# Shaping an antibody Fv against a DUF6968 protein

The surface this antibody covers is a patchwork of strands, loops and helix, with charged and hydrophobic side chains close together. It belongs to a DUF6968 domain-containing protein from Oxalobacteraceae.

Target sequence: MKIENPTIIATEEIIWLREDGDEILIQANVGKPYEQVGAWACPAALIGVDGRYPDIVGGSSMQALHLAIRLIRQRLEHLIDAGEVLLYRNDRNCRWDLDSLNTSFGLG

Starting Fv: VH: QVQLQQSGPELVKPGASVKISCKASGYTFTSYDMNWVKQRPGQGLEWIGRIYPNSGRTNYSEKFKGKATLTADKSSSTAYMHLSSLTSVDSAVYFCAREYYDDDSSSAMDYWGQGTSVTVSS VL: DILLTQSPAILSVSPGERVSLSCRASQSIEFFLHWYQQRTNGSPRPLIKYASELVSGIPSRFSGSGSGTDFTLNINSVESEDIADYFCQQRYSPTYTFGAGTKLELK

Co-folded model of the target and the binder:
Amino acid sequence: MKIENPTIIATEEIIWLREDGDEILIQANVGKPYEQVGAWACPAALIGVDGRYPDIVGGSSMQALHLAIRLIRQRLEHLIDAGEVLLYRNDRNCRWDLDSLNTSFGLG
Amino acid sequence: QVQLQQSGPELVKPGASVKISCKASGYTFTSYDMNWVKQRPGQGLEWIGRIYPNSGRTNYSEKFKGKATLTADKSSSTAYMHLSSLTSVDSAVYFCAREYYDDDSSSAMDYWGQGTSVTVSS
Amino acid sequence: DILLTQSPAILSVSPGERVSLSCRASQSIEFFLHWYQQRTNGSPRPLIKYASELVSGIPSRFSGSGSGTDFTLNINSVESEDIADYFCQQRYSPTYTFGAGTKLELK
């Protein structure tokens, strides 16, 4: 269900600018896919929003990885659609929007 | 150890207002969302809303917009819910509940207060 | 709002029986479903997170399954302490909702 001490293979850090200038650091993490009986699983987390997910299951390592990234993108999109302000950690004048999500996480 | 201590029972007349408190201890109050939940006698749970105490940002269920107002006092580690224009359907037990997002813990309302009974009598 | 429909409303069981409680969502909520237990005169406590993750300290006789719209809470051998109300809750949406609950009672 959840592998212990997953090897993190990709991370995106996002500044969630909450009301009154309060900031939360969001960490979007994807771990190395691993084989289960009859399937593959990919560790994934959105720290500061959802925490760590159940490892995402797919029919191949490629599919499990894709589904994990797609889930993270979807959850970030929900925040943007709800009017939340997400900023780049390295350029606080740049906001995440649907185009930047597509560039960094794919179309879905 | 995490504790959420709620204020005592309220008996009020229709049209009045009430303010319920939820004092937190045993954790960093400003780092966790605080949810509020209504339960009428013999019935299920209704989510009212949540507040992030550090900023005061709130989200409300549509049913409770205009009825409930959530606030937090960081210096006393206390969350508050104000209920206005009370009627008989507002008679219920009201809970506060902490929500946790840590990397190894999936989000859930993990600690709940003991509940505050509000009775609106004519 | 996302509607959660729990069934049955009341389930009468004998100790040792296996029981299954249903929660159905009005739209897909993927795995973003939690289960809670509330004993008489008590506060709710979490049992299952994200459809199937057993909360630390909860007995292994509890398990959860499902994704999308159909979810199940199982108790594989009911004990007297399990007599309680059980609620599902979704957090797929920022606007949370609960099911109406299933009351588990002894025959």
């Amino acid at each position: 269900m959840k592998i212990e001490n997953p090897t993190i293979i990709a991370t995106e850090e996002i500044i969630w600018l909450r009301e009154d200038g309060d900031e939360i650091l969001i960490q979007a993490n994807v771990g190395k896919p691993y084989e289960q009986v009859g399937a593959w699983a990919c560790p994934a987390a959105l720290i500061g929003v959802d925490g760590r997910y159940p490892d995402i299951v797919g029919g191949s390592s490629m599919q499990a990885l894709h589904l994990a990234i797609r889930l993270i993108r979807q959850r970030l999109e929900h925040l943007i659609d709800a009017g939340e302000v997400l900023l780049y950690r390295n350029d606080r004048n740049c906001r995440w929007d649907l185009d930047s999500l597509n560039t960094s996480f794919g179309l879905g | 150890q995490v504790q959420l201590q709620q204020s005592g029972p309220e008996l009020v007349k229709p049209g009045a207002s009430v303010k319920i408190s939820c004092k937190a201890s045993g954790y960093t109050f400003t780092s966790y969302d605080m949810n509020w939940v209504k339960q009428r006698p013999g019935q299920g749970l209704e989510w009212i809303g949540r507040i992030y105490p550090n900023s005061g940002r709130t989200n409300y269920s549509e049913k409770f917009k205009g009825k409930a107002t959530l606030t937090a006092d960081k210096s006393s580690s206390t969350a508050y819910m104000h209920l206005s224009s009370l009627t008989s359907v507002d008679s219920a037990v009201y809970f506060c509940a902490r929500e946790y997002y840590d990397d190894d813990s999936s989000s859930a309302m993990d600690y709940w207060g003991q509940g505050t009974s509000v009775t609106v009598s004519s | 709002d996302i509607l959660l429909t729990q069934s049955p409303a009341i389930l009468s069981v004998s100790p040792g029986e296996r029981v299954s409680l249903s929660c159905r969502a009005s739209q897909s909520i993927e795995f973003f479903l939690h289960w809670y237990q509330q004993r008489t005169n008590g506060s709710p406590r979490p049992l299952i997170k994200y459809a199937s993750e057993l909360v630390s300290g909860i007995p292994s006789r509890f398990s959860g399954s499902g994704s999308g719209t159909d979810f199940t809470l199982n108790i594989n051998s009911v004990e007297s302490e399990d007599i309680a109300d059980y609620f599902c809750q979704q957090r797929y949406s920022p606007t949370y909702t609960f099911g109406a609950g299933t009351k588990l009672e002894l025959k």

Every structure and verdict here comes from computation, not measurement. Binder residues carry H: (heavy chain) or L: (light chain), unprefixed residues belong to the target, and numbering is sequential along each chain. Each design is built from the running best and compared with it.

## The heavy-chain loops and their surroundings

H:R57 in CDR-H2 forms a salt bridge with E84 but lies near the like-charged R18, while L:P94 in CDR-L3 has no steady contact. What is H:R57S + L:P94R likely to do to binding?

Likely enhance it, and this design becomes the running best. The serine only grazes R18, E19 and D20, and the new arginine brushes L79 and E84. Relieving repulsion from R18 may outweigh the lost salt bridge.

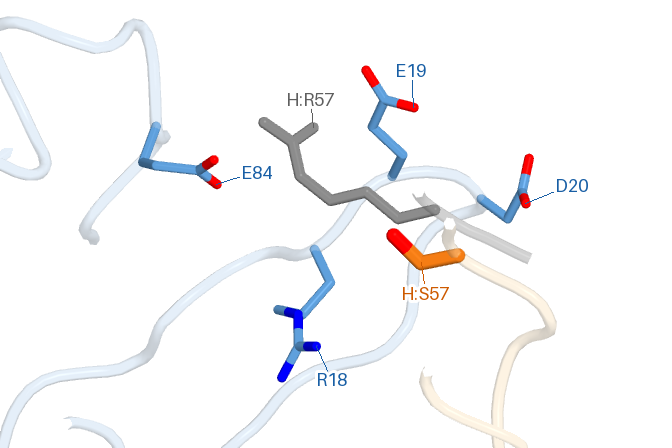
H:R57S beside R18, E19, D20 and E84, with the old side chain gray, the new one orange and target residues blue. Each close-up shows one of several predicted models, with close polar atoms joined by dashes; only those that persist from model to model count as bonds in the text.

In CDR-H3, H:D104 hardly reaches K2, and H:S107 hydrogen-bonds to D50, backbone to backbone. Would the H:D104N + H:S107P variant hurt the binder's grip?

No, it is predicted to improve it, and both mutations carry forward. The backbone of H:N104 bonds to K2, and both the proline and L:F32 pack against D50, although H:Y101 leaves V49 and H:S106 loses its bond to K2. Proline may steady the loop in a useful shape.

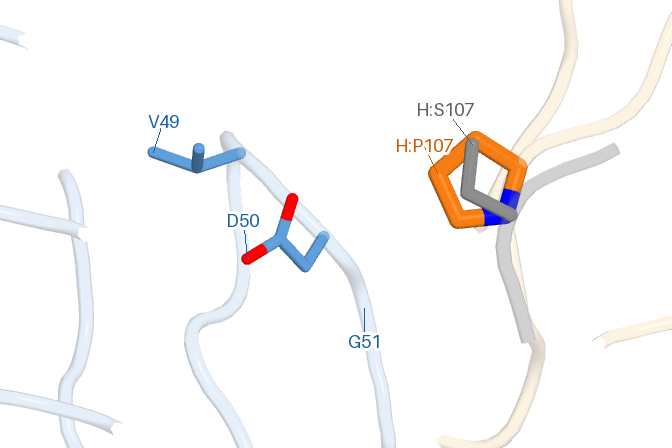
H:S107P near V49, D50 and G51.

H:Y101 rests on G48, H:D102 skims I47, H:N104 bonds to K2 and H:P107 lies against D50. Would you expect H:Y101N + H:D102Y + H:N104F + H:P107D to help this binder engage the target?

No, it should hinder engagement. H:N101 bonds to the backbone of G48, V49 and G51, H:Y102 packs on I24 and G48, and H:F104 meets A45, I47 and R52. However, H:D107 finds no steady partner, and H:S105 loses its backbone bond to R52. An acid near D50 may cost more than the new contacts repay.

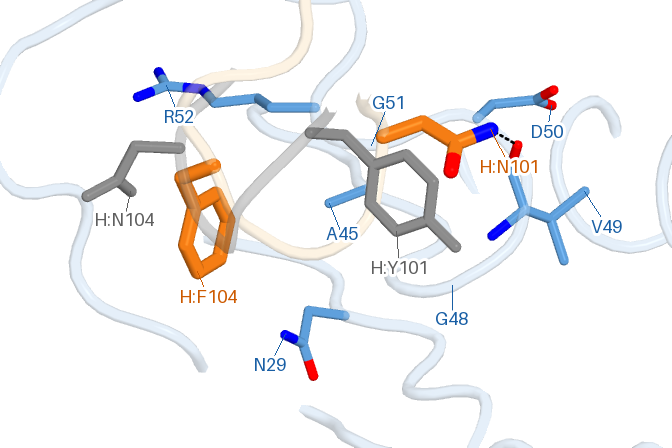
H:Y101N and H:N104F with N29, A45 and the stretch from G48 to R52.

## Around Y53, D50 and the helix

L:F31 in CDR-L1 packs against Y53, P54 and L71, and L:E53 in CDR-L2 forms a salt bridge with K2. What is L:F31Y + L:E53M likely to do to binding?

Likely diminish it sharply. The tyrosine keeps Y53 and P54 but loses L71, and methionine touches K2 and P54 without pairing charges. A hydroxyl may suit this hydrophobic patch poorly, though the missing salt bridge could matter as much.

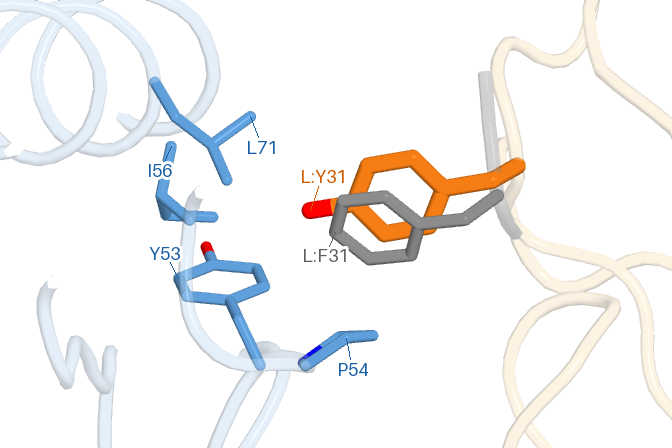
L:F31Y among Y53, P54, I56 and L71.

H:S55 bonds to D22, and L:F32 nestles among D50, Y53, L71 and R75. L:Y50 contacts D50 and P54, and L:Y92 contacts R75 and H78. Would H:S55R + L:F32Y + L:Y50W + L:Y92T hurt the grip?

Yes, predicted binding is far weaker, and the model cannot place the binder reliably. Larger rings may crowd the area around D50, but there are no trustworthy contacts to confirm it.

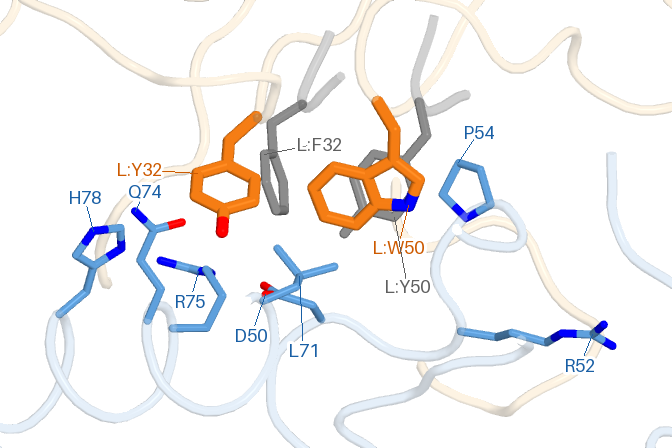
L:F32Y and L:Y50W with D50, R52, P54, L71, Q74, R75 and H78.

H:D33 in CDR-H1 forms a salt bridge with R18, and H:S105 bonds to the R52 backbone. With H:S55 on D22 and L:F32 against Y53 and the helix, would you expect H:D33H + H:S55A + H:S105V + L:F32M to help?

No, it should hinder engagement greatly. The histidine has no steady contact, alanine merely rests on D22, and valine scarcely reaches K2 or R52. Methionine keeps Y53 and R75 but loses D50 and L71. These losses probably outweigh new bonds from H:N104 to R52 and H:S106 to K2.

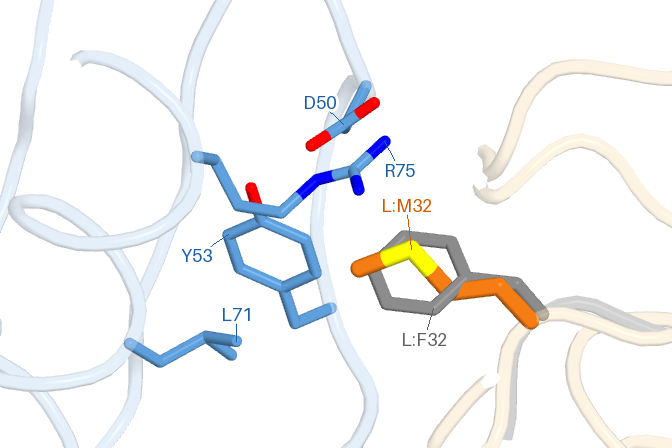
L:F32M beside D50, Y53, L71 and R75.

L:R91 pairs with D50 much as H:D33 pairs with R18, while H:Y101 lies on G48 and L:Y92 on H78. What is H:D33S + H:Y101K + L:R91H + L:Y92F likely to do to binding?

Likely reduce it severely. H:K101 bonds to the G48 backbone, the backbone of L:H91 bonds to R75, and L:F92 keeps the tyrosine's contacts. Both salt bridges disappear, which is the likeliest cause, and CDR-H3 also loses backbone bonds to K2 and R52.

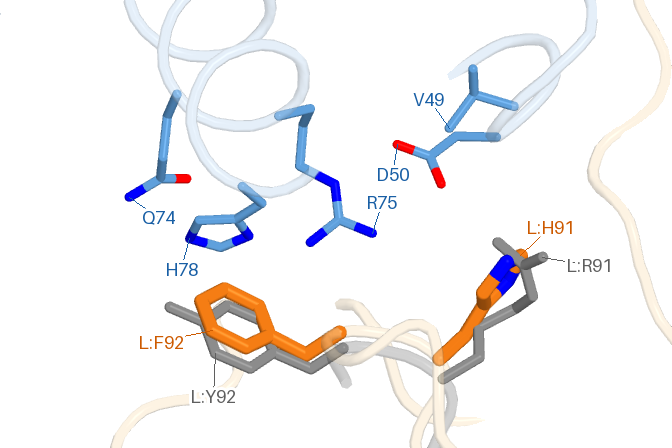
L:R91H and L:Y92F near V49, D50, Q74, R75 and H78.

H:Y52 packs against R18 and I24, H:D102 grazes I47, and L:F32 and L:R91 both meet D50. Would H:Y52V + H:D102Q + L:F32G + L:R91Y hurt the grip?

Yes, modelled binding is much weaker, with no dependable arrangement of the complex. Removing both a ring and a positive charge beside D50 plausibly undermines the site.

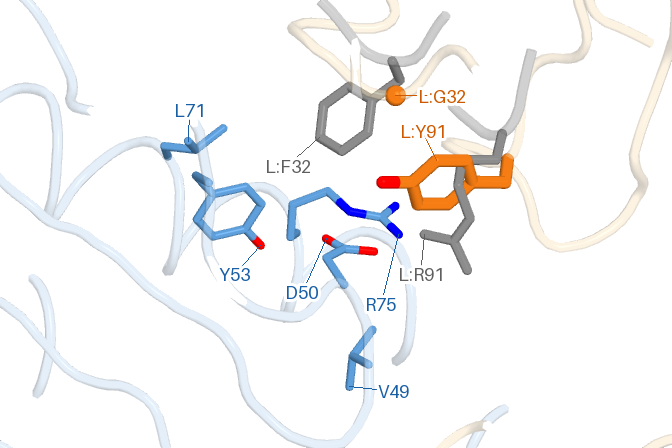
L:R91Y and L:F32G with V49, D50, Y53, L71 and R75.

With L:F32 packed against D50, Y53, L71 and R75, and L:E53 paired with K2, would you expect L:F32Y + L:E53W to help?

No, engagement should suffer badly. The binder shifts: L:Y32 now bonds to H66 and packs on R70, while L:W53 lies against G38, A39 and G59. Heavy-chain contacts with I24, G48 and R52 are lost. The original site may not accommodate one or both larger side chains.

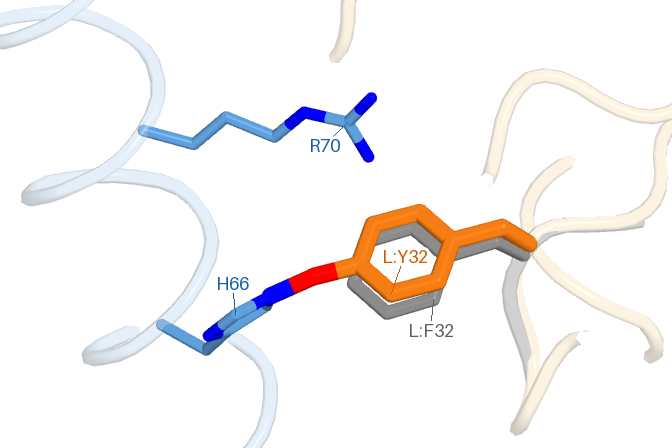
L:F32Y near H66 and R70, with the old binder laid onto the new pose.

## From the R18–I24 edge across the interface

H:Y52 lies against R18 and I24, and H:S57 just brushes E19. What is H:Y52W + H:S57F likely to do to binding?

Likely diminish it. The phenylalanine packs on R18 and E19, but the tryptophan gives up the tyrosine's partners and only skims D22. H:N104 also loses its bond to K2. Two bulky rings may fit poorly along this charged edge.

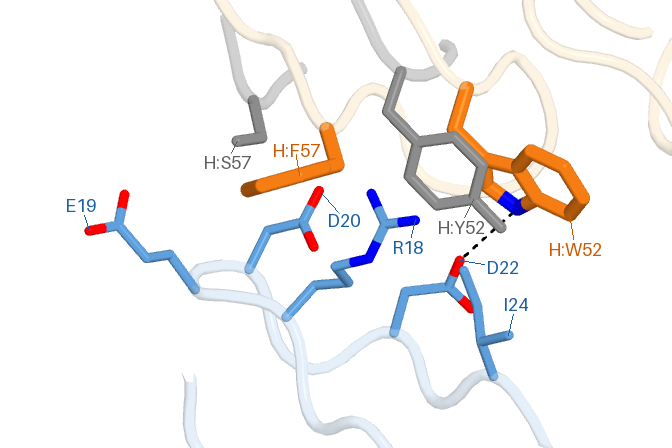
H:Y52W and H:S57F beside R18, E19, D20, D22 and I24.

H:S57 has only that glancing contact with E19, whereas L:Y92 packs on H78 and bonds to R75 through its backbone. Would H:S57G + L:Y92S hurt the grip?

No, predicted binding holds about steady, and the running best stays. Glycine grazes D20, H:Y52 gains D22 and H:Y101 leaves G48. L:S92 loses H78 but retains the R75 bond, which needs no particular side chain, so the ring seems dispensable.

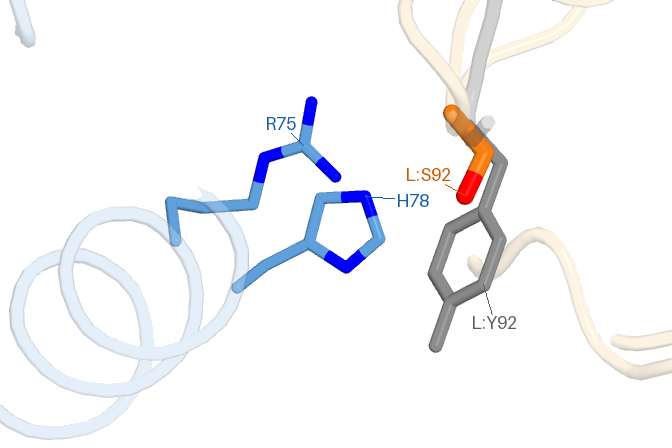
L:Y92S next to R75 and H78.

H:S105 and H:S106 both bond to the R52 backbone, H:S57 skims E19, and L:R91 pairs with D50. Would you expect H:S57F + H:S105M + H:S106Y + L:R91Y to help?

No, it should hinder engagement severely, and no credible binding position emerges. The D50 salt bridge is no longer possible, and extra bulk may push CDR-H3 away from R52.

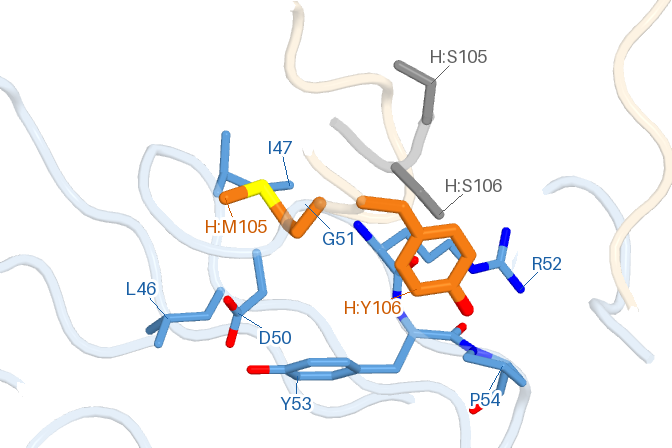
H:S105M and H:S106Y with L46, I47 and D50 through P54, the variant laid onto the earlier design's pose.

H:Y52 covers R18 and I24, and H:P107 rests on D50. What is H:Y52D + H:P107R likely to do to binding?

Likely little, so neither mutation is kept. The aspartate forms a salt bridge with R18 but sits near the like-charged D22. The arginine bonds to the backbone of G48, V49 and D50, while L:F32 loses its packing on D50. Gains and costs appear to cancel.

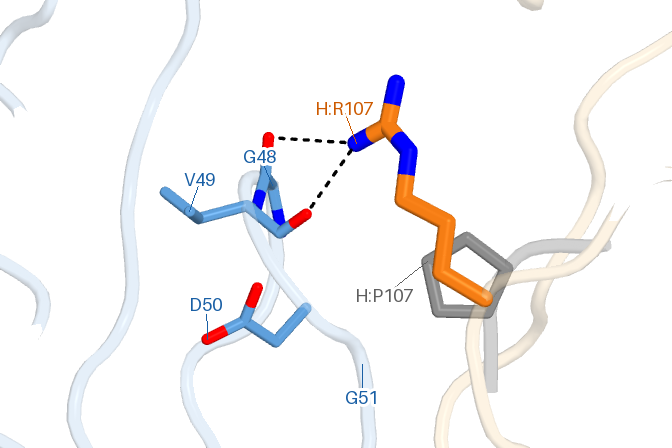
H:P107R along G48, V49, D50 and G51.

L:F31 and L:F32 share Y53 and L71, L:Y50 packs on P54 and bonds to the D50 backbone, and H:S57 grazes E19. Would H:S57A + L:F31I + L:F32S + L:Y50F hurt the grip?

Yes, computed binding falls steeply, and the binder's placement becomes uncertain. Losing both CDR-L1 rings and the hydroxyl of L:Y50 probably removes too much support.

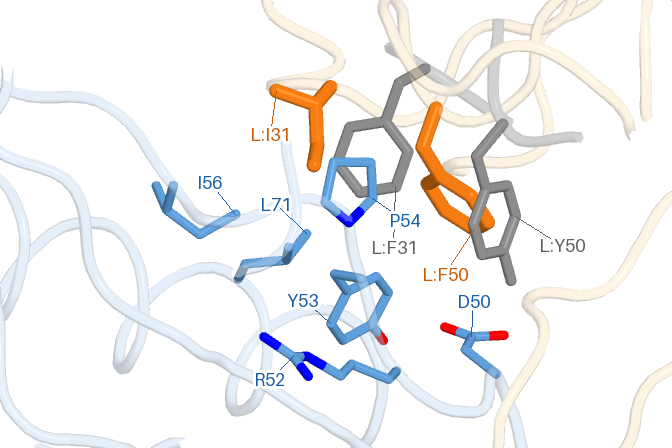
L:F31I and L:Y50F with D50, R52, Y53, P54, I56 and L71.

H:Y52 packs on R18 and I24, and L:F31 on Y53, P54 and L71. Would you expect H:Y52R + L:F31H to help?

No, engagement should be far poorer. The arginine keeps I24 and the histidine only P54. H:S55 and H:S106 gain bonds to D22 and K2, while H:N104 loses its bond to K2. The more polar ring's retreat from Y53 and L71 is a plausible cause.

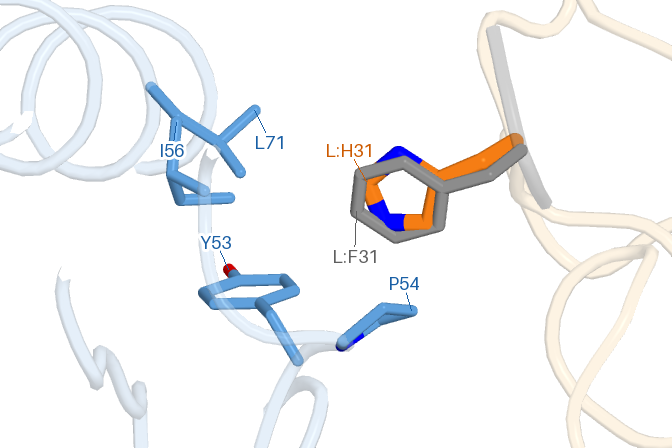
L:F31H among Y53, P54, I56 and L71.

H:Y52 touches R18 and I24, H:Y101 rests on G48, H:D102 skims I47, and H:S105 bonds to the R52 backbone. What is H:Y52R + H:Y101V + H:D102Y + H:S105D likely to do to binding?

Likely enhance it greatly, making this the running best. H:R52 keeps I24 and forms a salt bridge with D22, while H:D105 pairs with K2 and preserves the backbone bond to R52. H:V101 and H:Y102 pack on G48, the valine also bonding to its backbone. H:S55 and H:S57 gain bonds to D22 and D20, and H:N104 trades K2 for packing on R52.

The new charge pairs probably help, but no mutation can be credited alone. H:Y52R and H:D102Y each appear in a design predicted to be weaker, so their companions matter.

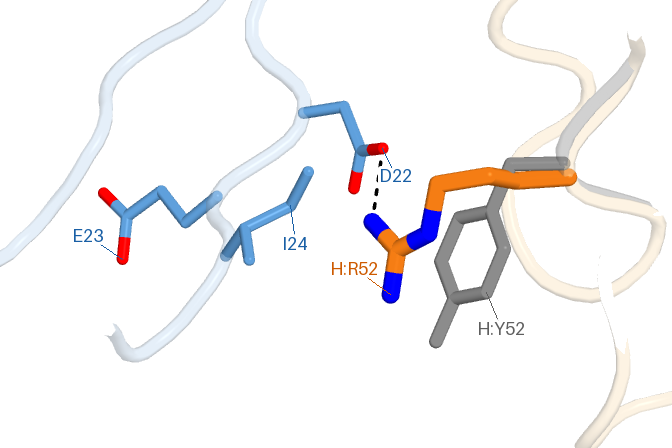
H:Y52R beside D22, E23 and I24, with the old binder laid onto the new pose.

## The whole interface

This last design is the best overall, with a confidently modelled interface and far better predicted binding than the start. It carries H:Y52R + H:R57S + H:Y101V + H:D102Y + H:D104N + H:S105D + H:S107P + L:P94R.

Final Fv: VH: QVQLQQSGPELVKPGASVKISCKASGYTFTSYDMNWVKQRPGQGLEWIGRIRPNSGSTNYSEKFKGKATLTADKSSSTAYMHLSSLTSVDSAVYFCAREYVYDNDSPAMDYWGQGTSVTVSS VL: DILLTQSPAILSVSPGERVSLSCRASQSIEFFLHWYQQRTNGSPRPLIKYASELVSGIPSRFSGSGSGTDFTLNINSVESEDIADYFCQQRYSRTYTFGAGTKLELK

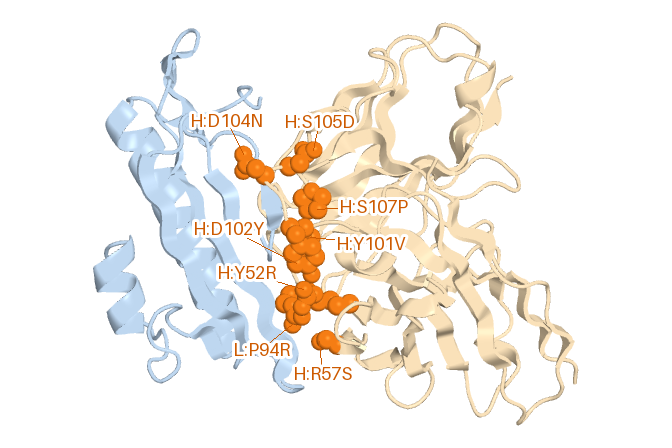
The final complex, with the target pale blue, the binder pale orange and side chains that differ from the start as orange spheres.

The predictions favor keeping phenylalanine at L:31 and L:32, against Y53, P54 and the helix, and arginine at L:91, opposite D50. Every design that replaces one of these fares far worse, though always with other mutations present. The same holds for H:D33, L:Y50 and L:E53.

Around that core, the predictions favor complementary charges: arginine at H:52 for D22, arginine at L:94 for E84 despite nearby R18, and acids at H:105 and L:53 for K2. Serines at H:55 and H:57 suit D22 and D20, and CDR-H3 does well following G48 to R52 with backbone bonds and close packing. L:92 seems able to spare its ring.

The changes to avoid are polar or smaller replacements for the CDR-L1 phenylalanines, paired bulky rings in CDR-H2, an acid beside D50, and anything that breaks the salt bridges to D50 and K2.